Substitutions at the interface of a nanobody and a gamma-butyrobetaine hydroxylase-like domain

The target was a gamma-butyrobetaine hydroxylase-like N-terminal domain-containing protein, possibly just one domain of it. Its site combined a strand, with backbone groups available for hydrogen bonding, and a neighbouring helical surface bearing both nonpolar and acidic side chains.

Target sequence: MTTSTPNVTDLKLKRKSRILEISFDNGEQYQLTCEMLRVYSPSAEVHGHGNPKLVTHKKNVNITRIEPVGNYAVKIVFDDGHDTGLFSWQVLYDLATHQVELWEKYLARLRAEKASREPLIAMNIKYN

Starting nanobody: QVKLEESGGGLVQAGGSLRLSCAASERPSSAYIAAWFRQAPGAEREFVAVITLGLGDTYYADSVKGRFTISRDNAKVTVYLQMNNLKREDTAVYFCAVGKTIKKRGEPERYDYWGQGTQVTVSS

Backbone model:
Amino acid sequence: MTTSTPNVTDLKLKRKSRILEISFDNGEQYQLTCEMLRVYSPSAEVHGHGNPKLVTHKKNVNITRIEPVGNYAVKIVFDDGHDTGLFSWQVLYDLATHQVELWEKYLARLRAEKASREPLIAMNIKYN
Amino acid sequence: QVKLEESGGGLVQAGGSLRLSCAASERPSSAYIAAWFRQAPGAEREFVAVITLGLGDTYYADSVKGRFTISRDNAKVTVYLQMNNLKREDTAVYFCAVGKTIKKRGEPERYDYWGQGTQVTVSS
């Protein structure tokens, strides 16, 4: 028997800590880093054709905008220009409830491919 | 099937320290928080500390703040409780638990997995 995904009731973006706090109508509340959301973004660029692309160098990525899409999803726009991920309530719930397993898998894949989470740019570039 | 096993309990003099470990046999599905509870004879289970497994945020009961530190090692699927400056009132069986949400974290009913407990006895 499959239960329906709980609906998101509140999204609080904590920009300084780069955390999205997600509350569901089943009374559960979770926090996800902006990095995790970026790494697991459900977009064609991330998932590729058959093998998910390893997203790297996003340790400090932040969310600039969250836009509702229908009654079941949000589009999340990141400050690295990525804006093609449509996060349904099912995607958000799966990420939130499996975040430890998914994060450990991501770290293992980084080690296997000798890749890094660290930003590529070592200098500060200020605009405005 | 996930099994939690506590270790590190024992007898210690007041003012002493102990470090408890809670190892899981495998990573629990849908786990978000891990906590320590304790139970003295004849008392209800009492919340001690909780950590979010992803971000590592911690919350403590007032009676242990500044003396106890909860931590986790997600690669080893293990949670720890460092207990410093122990007092006689800390004597109890200590249980680790794993659950889904930080809301109502002091309520044992919020936790899906429990260990069997480890005895901590603080002598004067």

All structures and changes in binding described here came from computational modelling of the interfaces, and none was measured. Numbering runs sequentially along each chain rather than by an antibody scheme. Target residues are labelled as such, and all others belong to the nanobody.

At the start, R27 in CDR1 and N74 in the framework lay against the helical surface around target V100 and E104. Y32 in CDR1 spanned strand and helix, L55 in CDR2 rested on target I19 and Q31, and CDR3 ran along target E28 to Y30. Each variant was made from the best design so far, called the parent.

The first variant combined G54F in CDR2 with D112H in CDR3. G54 had only grazed target Q99 and V100, and D112 had no lasting contact. The result was a predicted gain, and both substitutions entered the parent. F54 packed against target T33, M36, Q99 and W103, while H112 made no steady contact. Elsewhere, K100 gained a salt bridge to target E28 and R27 lost its packing on target E104. The ring probably filled space that glycine had left empty, although G54F was not tested alone.

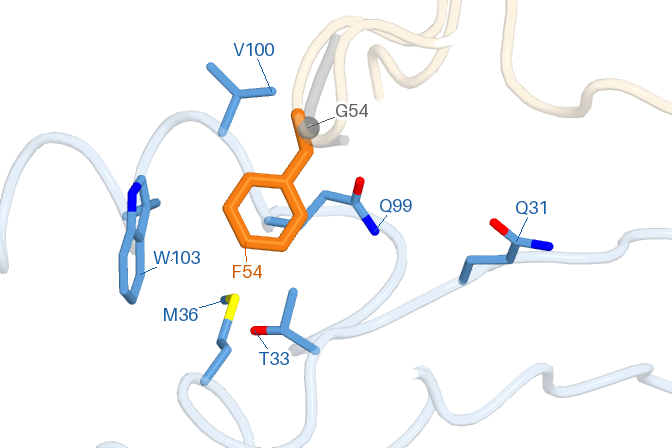
G54F, with the old residue in gray, the new in orange, and target residues including T33, M36, Q99 and W103 in blue. Only one of the repeated predictions is pictured each time, with dashes for its possible hydrogen bonds; the text follows the consensus of the predictions, so the two can differ.

A31R in CDR1 came with K100I in CDR3. A31 had brushed target T97 and V100, whereas K100 formed the salt bridge, a hydrogen bond to target Y93, and another through its backbone to target Y30. This variant ranked far worse and could not be placed reliably on the target. Isoleucine cannot reproduce lysine's polar side-chain contacts, and arginine may have crowded the helix.

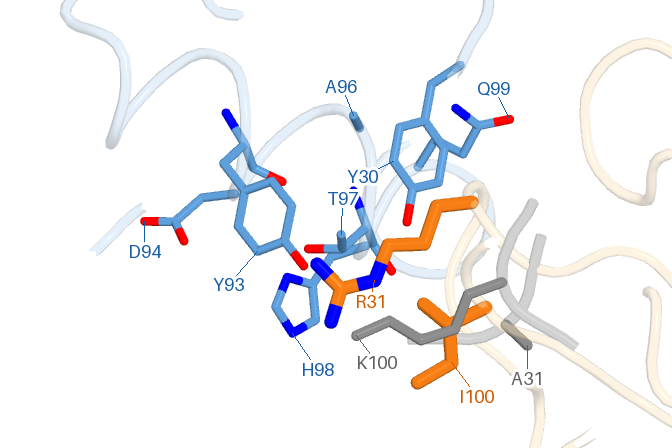
A31R and K100I laid onto the parent's pose, near target Y30, Y93 and T97.

F54L and K103S changed the ring lying on target T33, M36, Q99 and W103 and a CDR3 lysine lying on target Q29. A predicted loss followed. L54 reached only target Q99 and W103, S103 hydrogen-bonded to the backbone of target G27, and N74 lost its helix contacts. Leucine may have covered too little of the patch, though the serine could also have contributed.

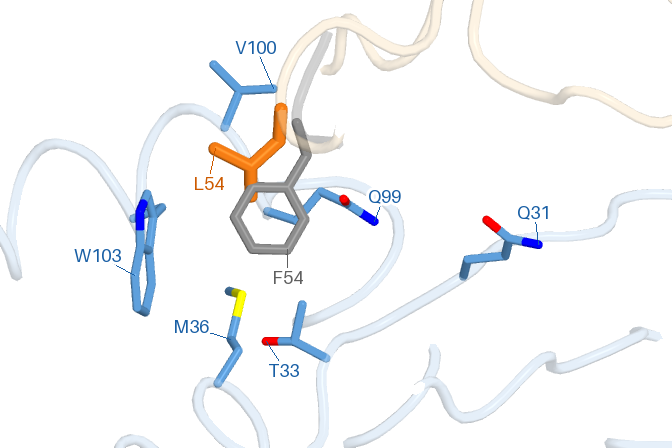
F54L beside target T33, M36, Q99 and W103.

L55I was paired with I102S in CDR3. L55 had packed against target I19 and Q31, while I102 scarcely met target Q29. The pair ranked better and became the parent. I55 kept only the contact with target I19, and S102 hydrogen-bonded to the backbone of target Q29. A small polar residue plausibly suited the exposed strand backbone better than a bulky hydrocarbon did, but the two effects were not separated.

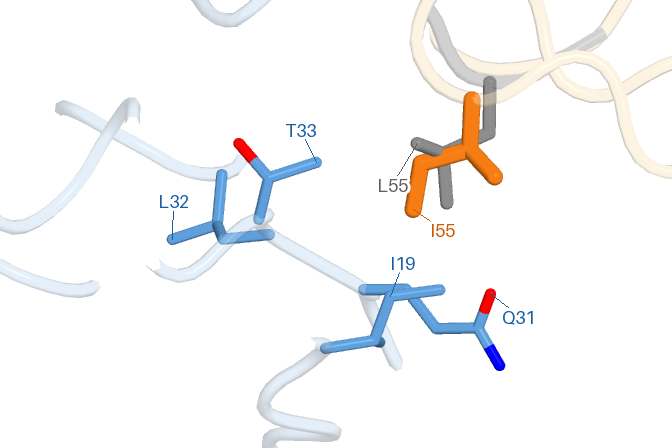
L55I with target I19, Q31, L32 and T33.

Two CDR2 substitutions, F54V and D57Y, replaced the ring against target M36 and W103 and an aspartate in marginal contact with target Q31. The predicted loss was large, and no dependable pose emerged. Valine, shorter still than leucine, probably could not span the patch, and tyrosine added bulk of unknown effect.

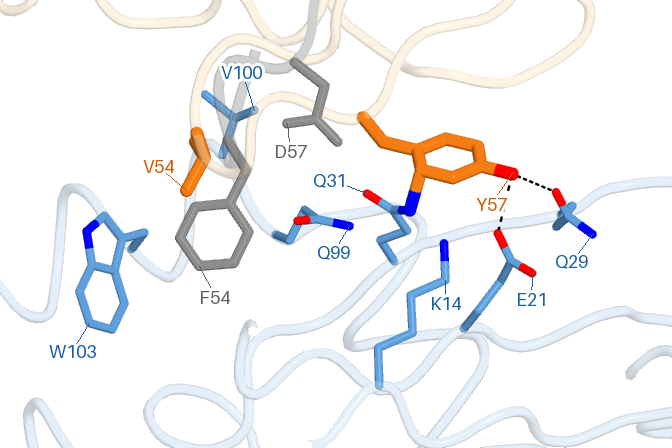
F54V and D57Y among target residues including Q31, Q99, V100 and W103.

K100L and K103S removed two CDR3 lysines, the first engaging target E28, Y30 and Y93, the second resting on target Q29. The variant ranked far below its parent, with its placement uncertain. Both hydrophobic replacements of K100 had now accompanied large predicted losses, suggesting that its charge mattered, though each came with a second substitution.

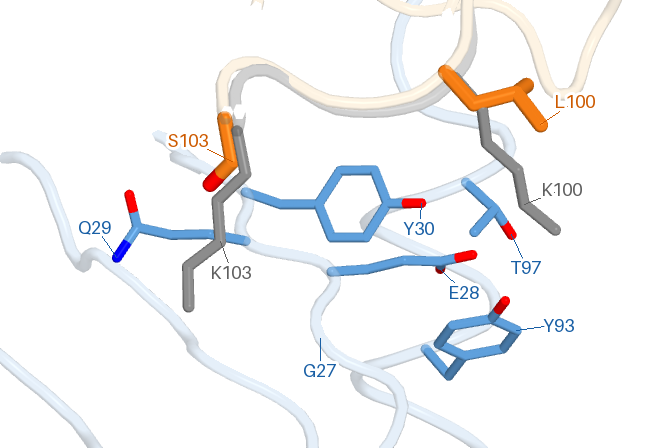
K100L and K103S superimposed on the parent's pose, by target E28, Q29, Y30 and Y93.

A31P in CDR1 and L53M in CDR2 altered peripheral residues, both lightly touching target V100, with A31 also near target T97. They brought a large predicted loss and no convincing complex. Such faint contacts did not explain the result, although proline might have distorted CDR1 by restricting its backbone.

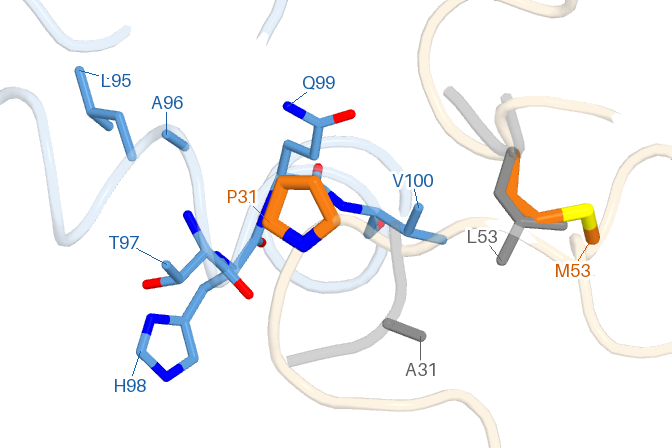
A31P and L53M laid onto the parent's pose, near target T97 and V100.

Next came Y32I with K103N. Y32 had packed against target Y30 and Q99 and hydrogen-bonded to the backbone of target Q31, while K103 lay on target Q29. This variant ranked far better, and both substitutions were carried forward. I32 gave up the hydrogen bond but kept both packing partners and added target T97. N103 held on to target Q29 while bonding to the backbone of target G27, where serine had managed only the bond. A compact fit at position 32 and a dual role at 103 may both have helped.

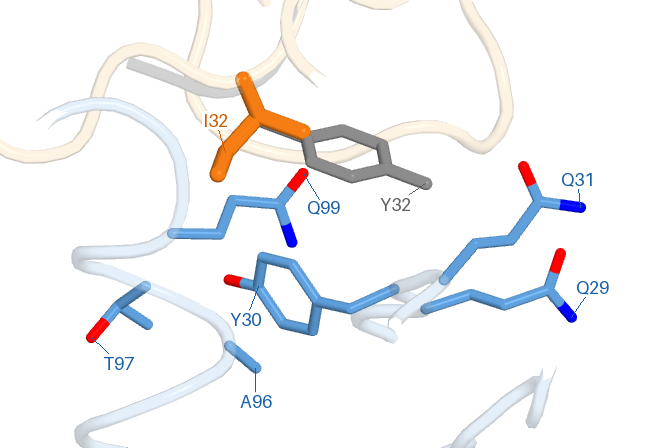
Y32I with target Y30, Q31, T97 and Q99.

R27Y and D57I replaced an arginine lying across target V100, E101 and E104 and the aspartate skimming target Q31. A large predicted loss resulted. Y27 found no steady contact, and I57 remained peripheral. Although I55 gained packing on target Q31, L32 and T33, N74 left the helix and K100 lost its backbone bond to target Y30. The nanobody may have shifted without a long, positive side chain beside the acidic helix.

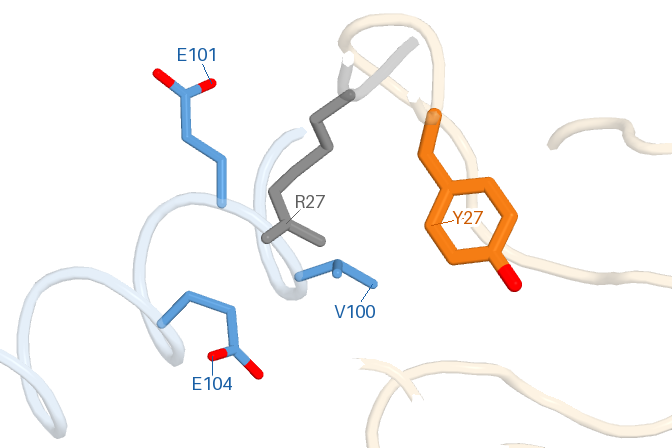
R27Y beside target V100, E101 and E104.

S30D in CDR1 was combined with F54D. S30 had just reached target T97 and H98, whereas F54 by now packed against target L32, T33, M36, Q99 and W103. The design ranked far worse and had no reliable pose. Placing a carboxylate on this largely nonpolar patch probably sacrificed packing and carried a cost for shedding water.

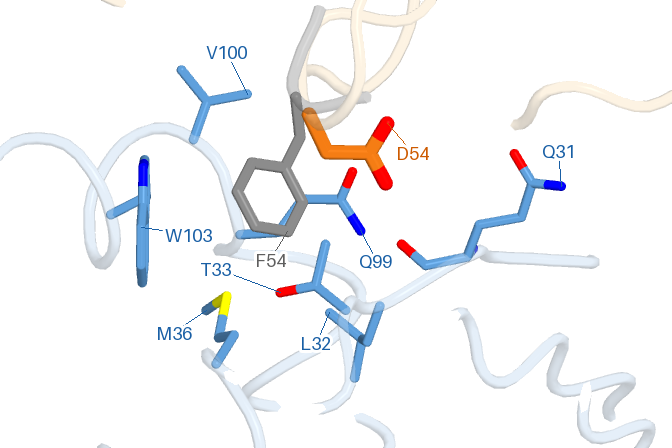
F54D overlaid on the parent's pose, among target L32, T33, M36, Q99 and W103.

S30F changed the same peripheral serine, together with T101L in CDR3. T101 had packed against target E28 and hydrogen-bonded to the backbone of target Q29. Here the predicted loss was large, and the binding arrangement was unresolved. Leucine has no hydroxyl to offer the strand, and either larger side chain might have caused crowding.

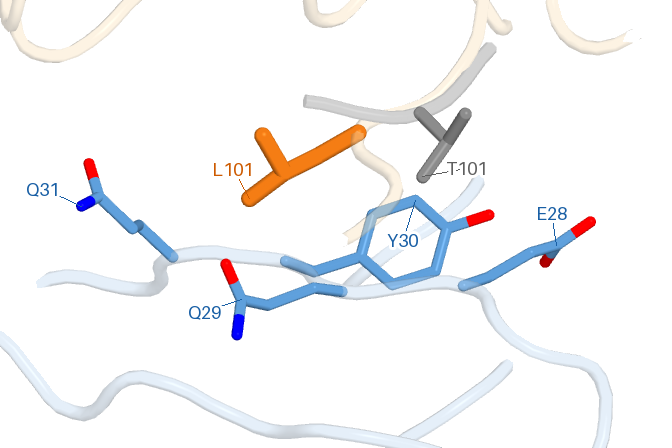
T101L alongside target E28, Q29, Y30 and Q31.

R27E and N103Q changed the arginine on target V100, E101 and E104 and the asparagine on target G27 and Q29. Together they ranked far worse, leaving no trustworthy pose. Glutamate would be expected to repel the acidic helix, while glutamine's extra methylene may have carried its amide past the backbone partner.

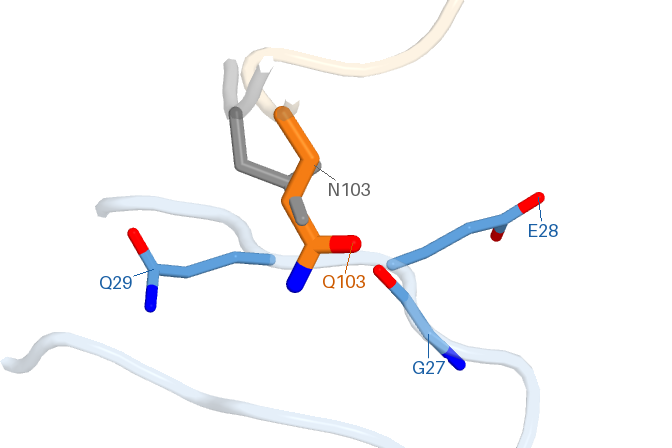
N103Q laid onto the parent's pose, with target G27, E28 and Q29.

In the variant with I32F and S102I, the old isoleucine had touched target Y30, T97 and Q99, and the serine had bonded to the backbone of target Q29 through both main chain and side chain. The outcome was a large predicted loss, with no clear placement. The pair restored an aromatic ring at 32 and removed the hydroxyl at 102, so it fitted a preference for smaller residues at either or both.

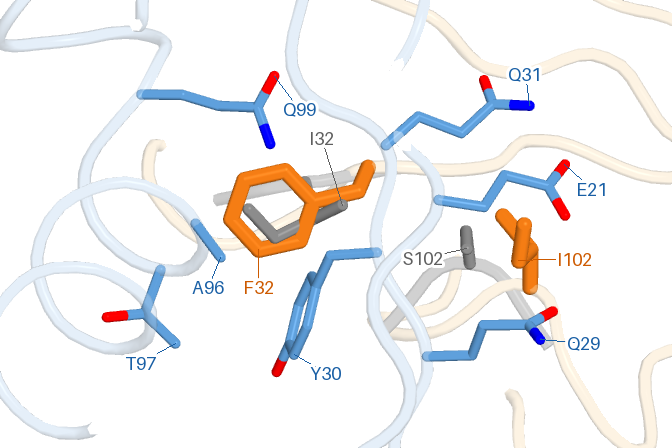
S102I and I32F near target Q29, Y30, T97 and Q99.

L53A and N103A trimmed a leucine that hardly reached target V100 and the asparagine engaging target G27 and Q29. This design ranked far worse, and its pose was uncertain. Alanine lacks the amide for bonding to the strand, and L53 may also have supported the shape of CDR2.

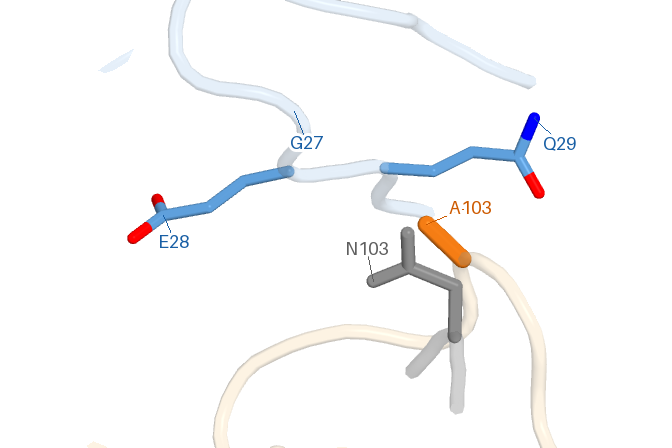
N103A beside target G27, E28 and Q29.

S30N and I55L replaced the serine near target T97 and H98 and the isoleucine on target I19. The variant ranked worse. N30 only brushed target T97, while L55 touched target I19 and regained target Q31. The contacts offered no clear explanation, but isoleucine belonged to the better design in both comparisons with leucine.

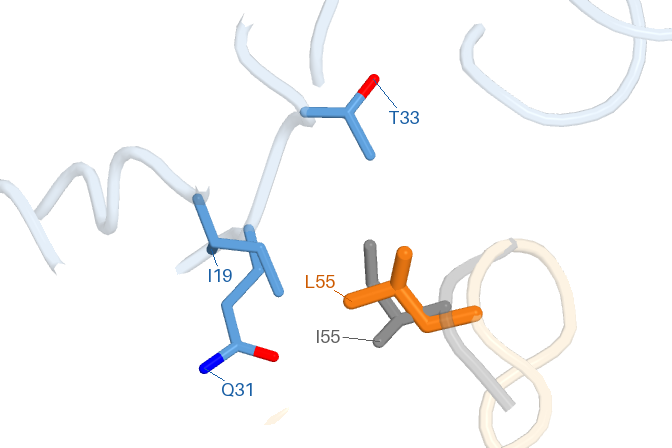
I55L with target I19, Q31 and T33.

I55D and T101S altered the isoleucine against target I19 and the threonine against target E28 and Q29. A large predicted loss followed, without a dependable pose. Aspartate was probably a poor partner for a hydrocarbon side chain. Serine retained a hydroxyl but lacked threonine's methyl group, which may have aided packing.

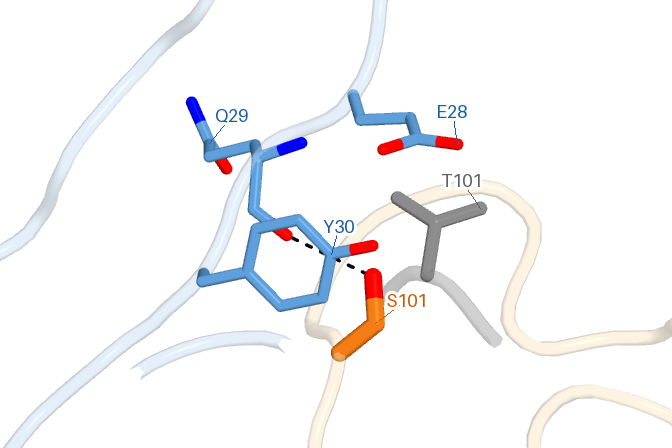
T101S alongside target E28, Q29 and Y30.

R27K and N103S exchanged the arginine spanning target V100, E101 and E104 and the asparagine at target G27 and Q29. The variant ranked far worse. K27 formed a salt bridge with target E104 and S103 bonded to the backbone of target G27, but both lost their predecessors' packing. N74 also came off the helix, while I55 picked up target Q31. Preserving charge and hydrogen bonding was apparently insufficient without the accompanying fit.

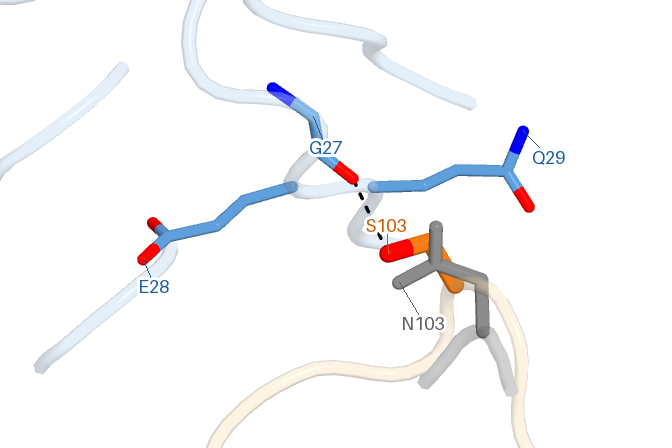
N103S next to target G27, E28 and Q29.

The best design overall carried Y32I, G54F, L55I, I102S, K103N and D112H. It ranked far better than the starting nanobody, and its interface was predicted with confidence.

Final nanobody: QVKLEESGGGLVQAGGSLRLSCAASERPSSAIIAAWFRQAPGAEREFVAVITLFIGDTYYADSVKGRFTISRDNAKVTVYLQMNNLKREDTAVYFCAVGKTSNKRGEPERYHYWGQGTQVTVSS

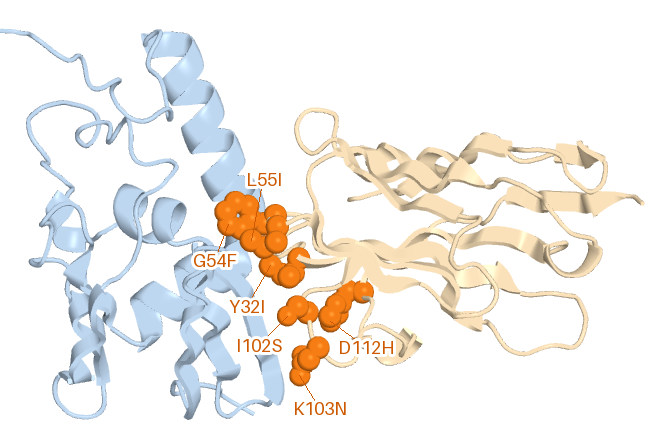
The final complex, with the target in pale blue, the nanobody in pale orange, and side chains differing from the start as orange spheres.

For this target, the predictions favored a binder that combined hydrophobic packing with polar recognition of the strand. The packing came from phenylalanine at 54 against target L32, T33, M36, Q99 and W103, isoleucine at 32 between target Y30, T97 and Q99, and isoleucine at 55 on target I19. Along the strand, they favored a positive K100 beside target E28, followed by the short polar residues T101, S102 and N103, which bonded to the backbone of target Q29 and G27. On the acidic helix, they favored arginine at 27, accompanied by framework N74. H112 had no evident interface role.

Because substitutions came in pairs, each preference remained an inference. With that limit, the predictions argued against shrinking 54, placing acidic residues at 27, 54 or 55, making 100 to 102 hydrophobic, returning a ring to 32, or putting arginine or proline at 31. Even chemically similar replacements for R27 and N103 appeared only in variants that ranked far worse, so side-chain length and shape seemed to matter alongside charge and polarity.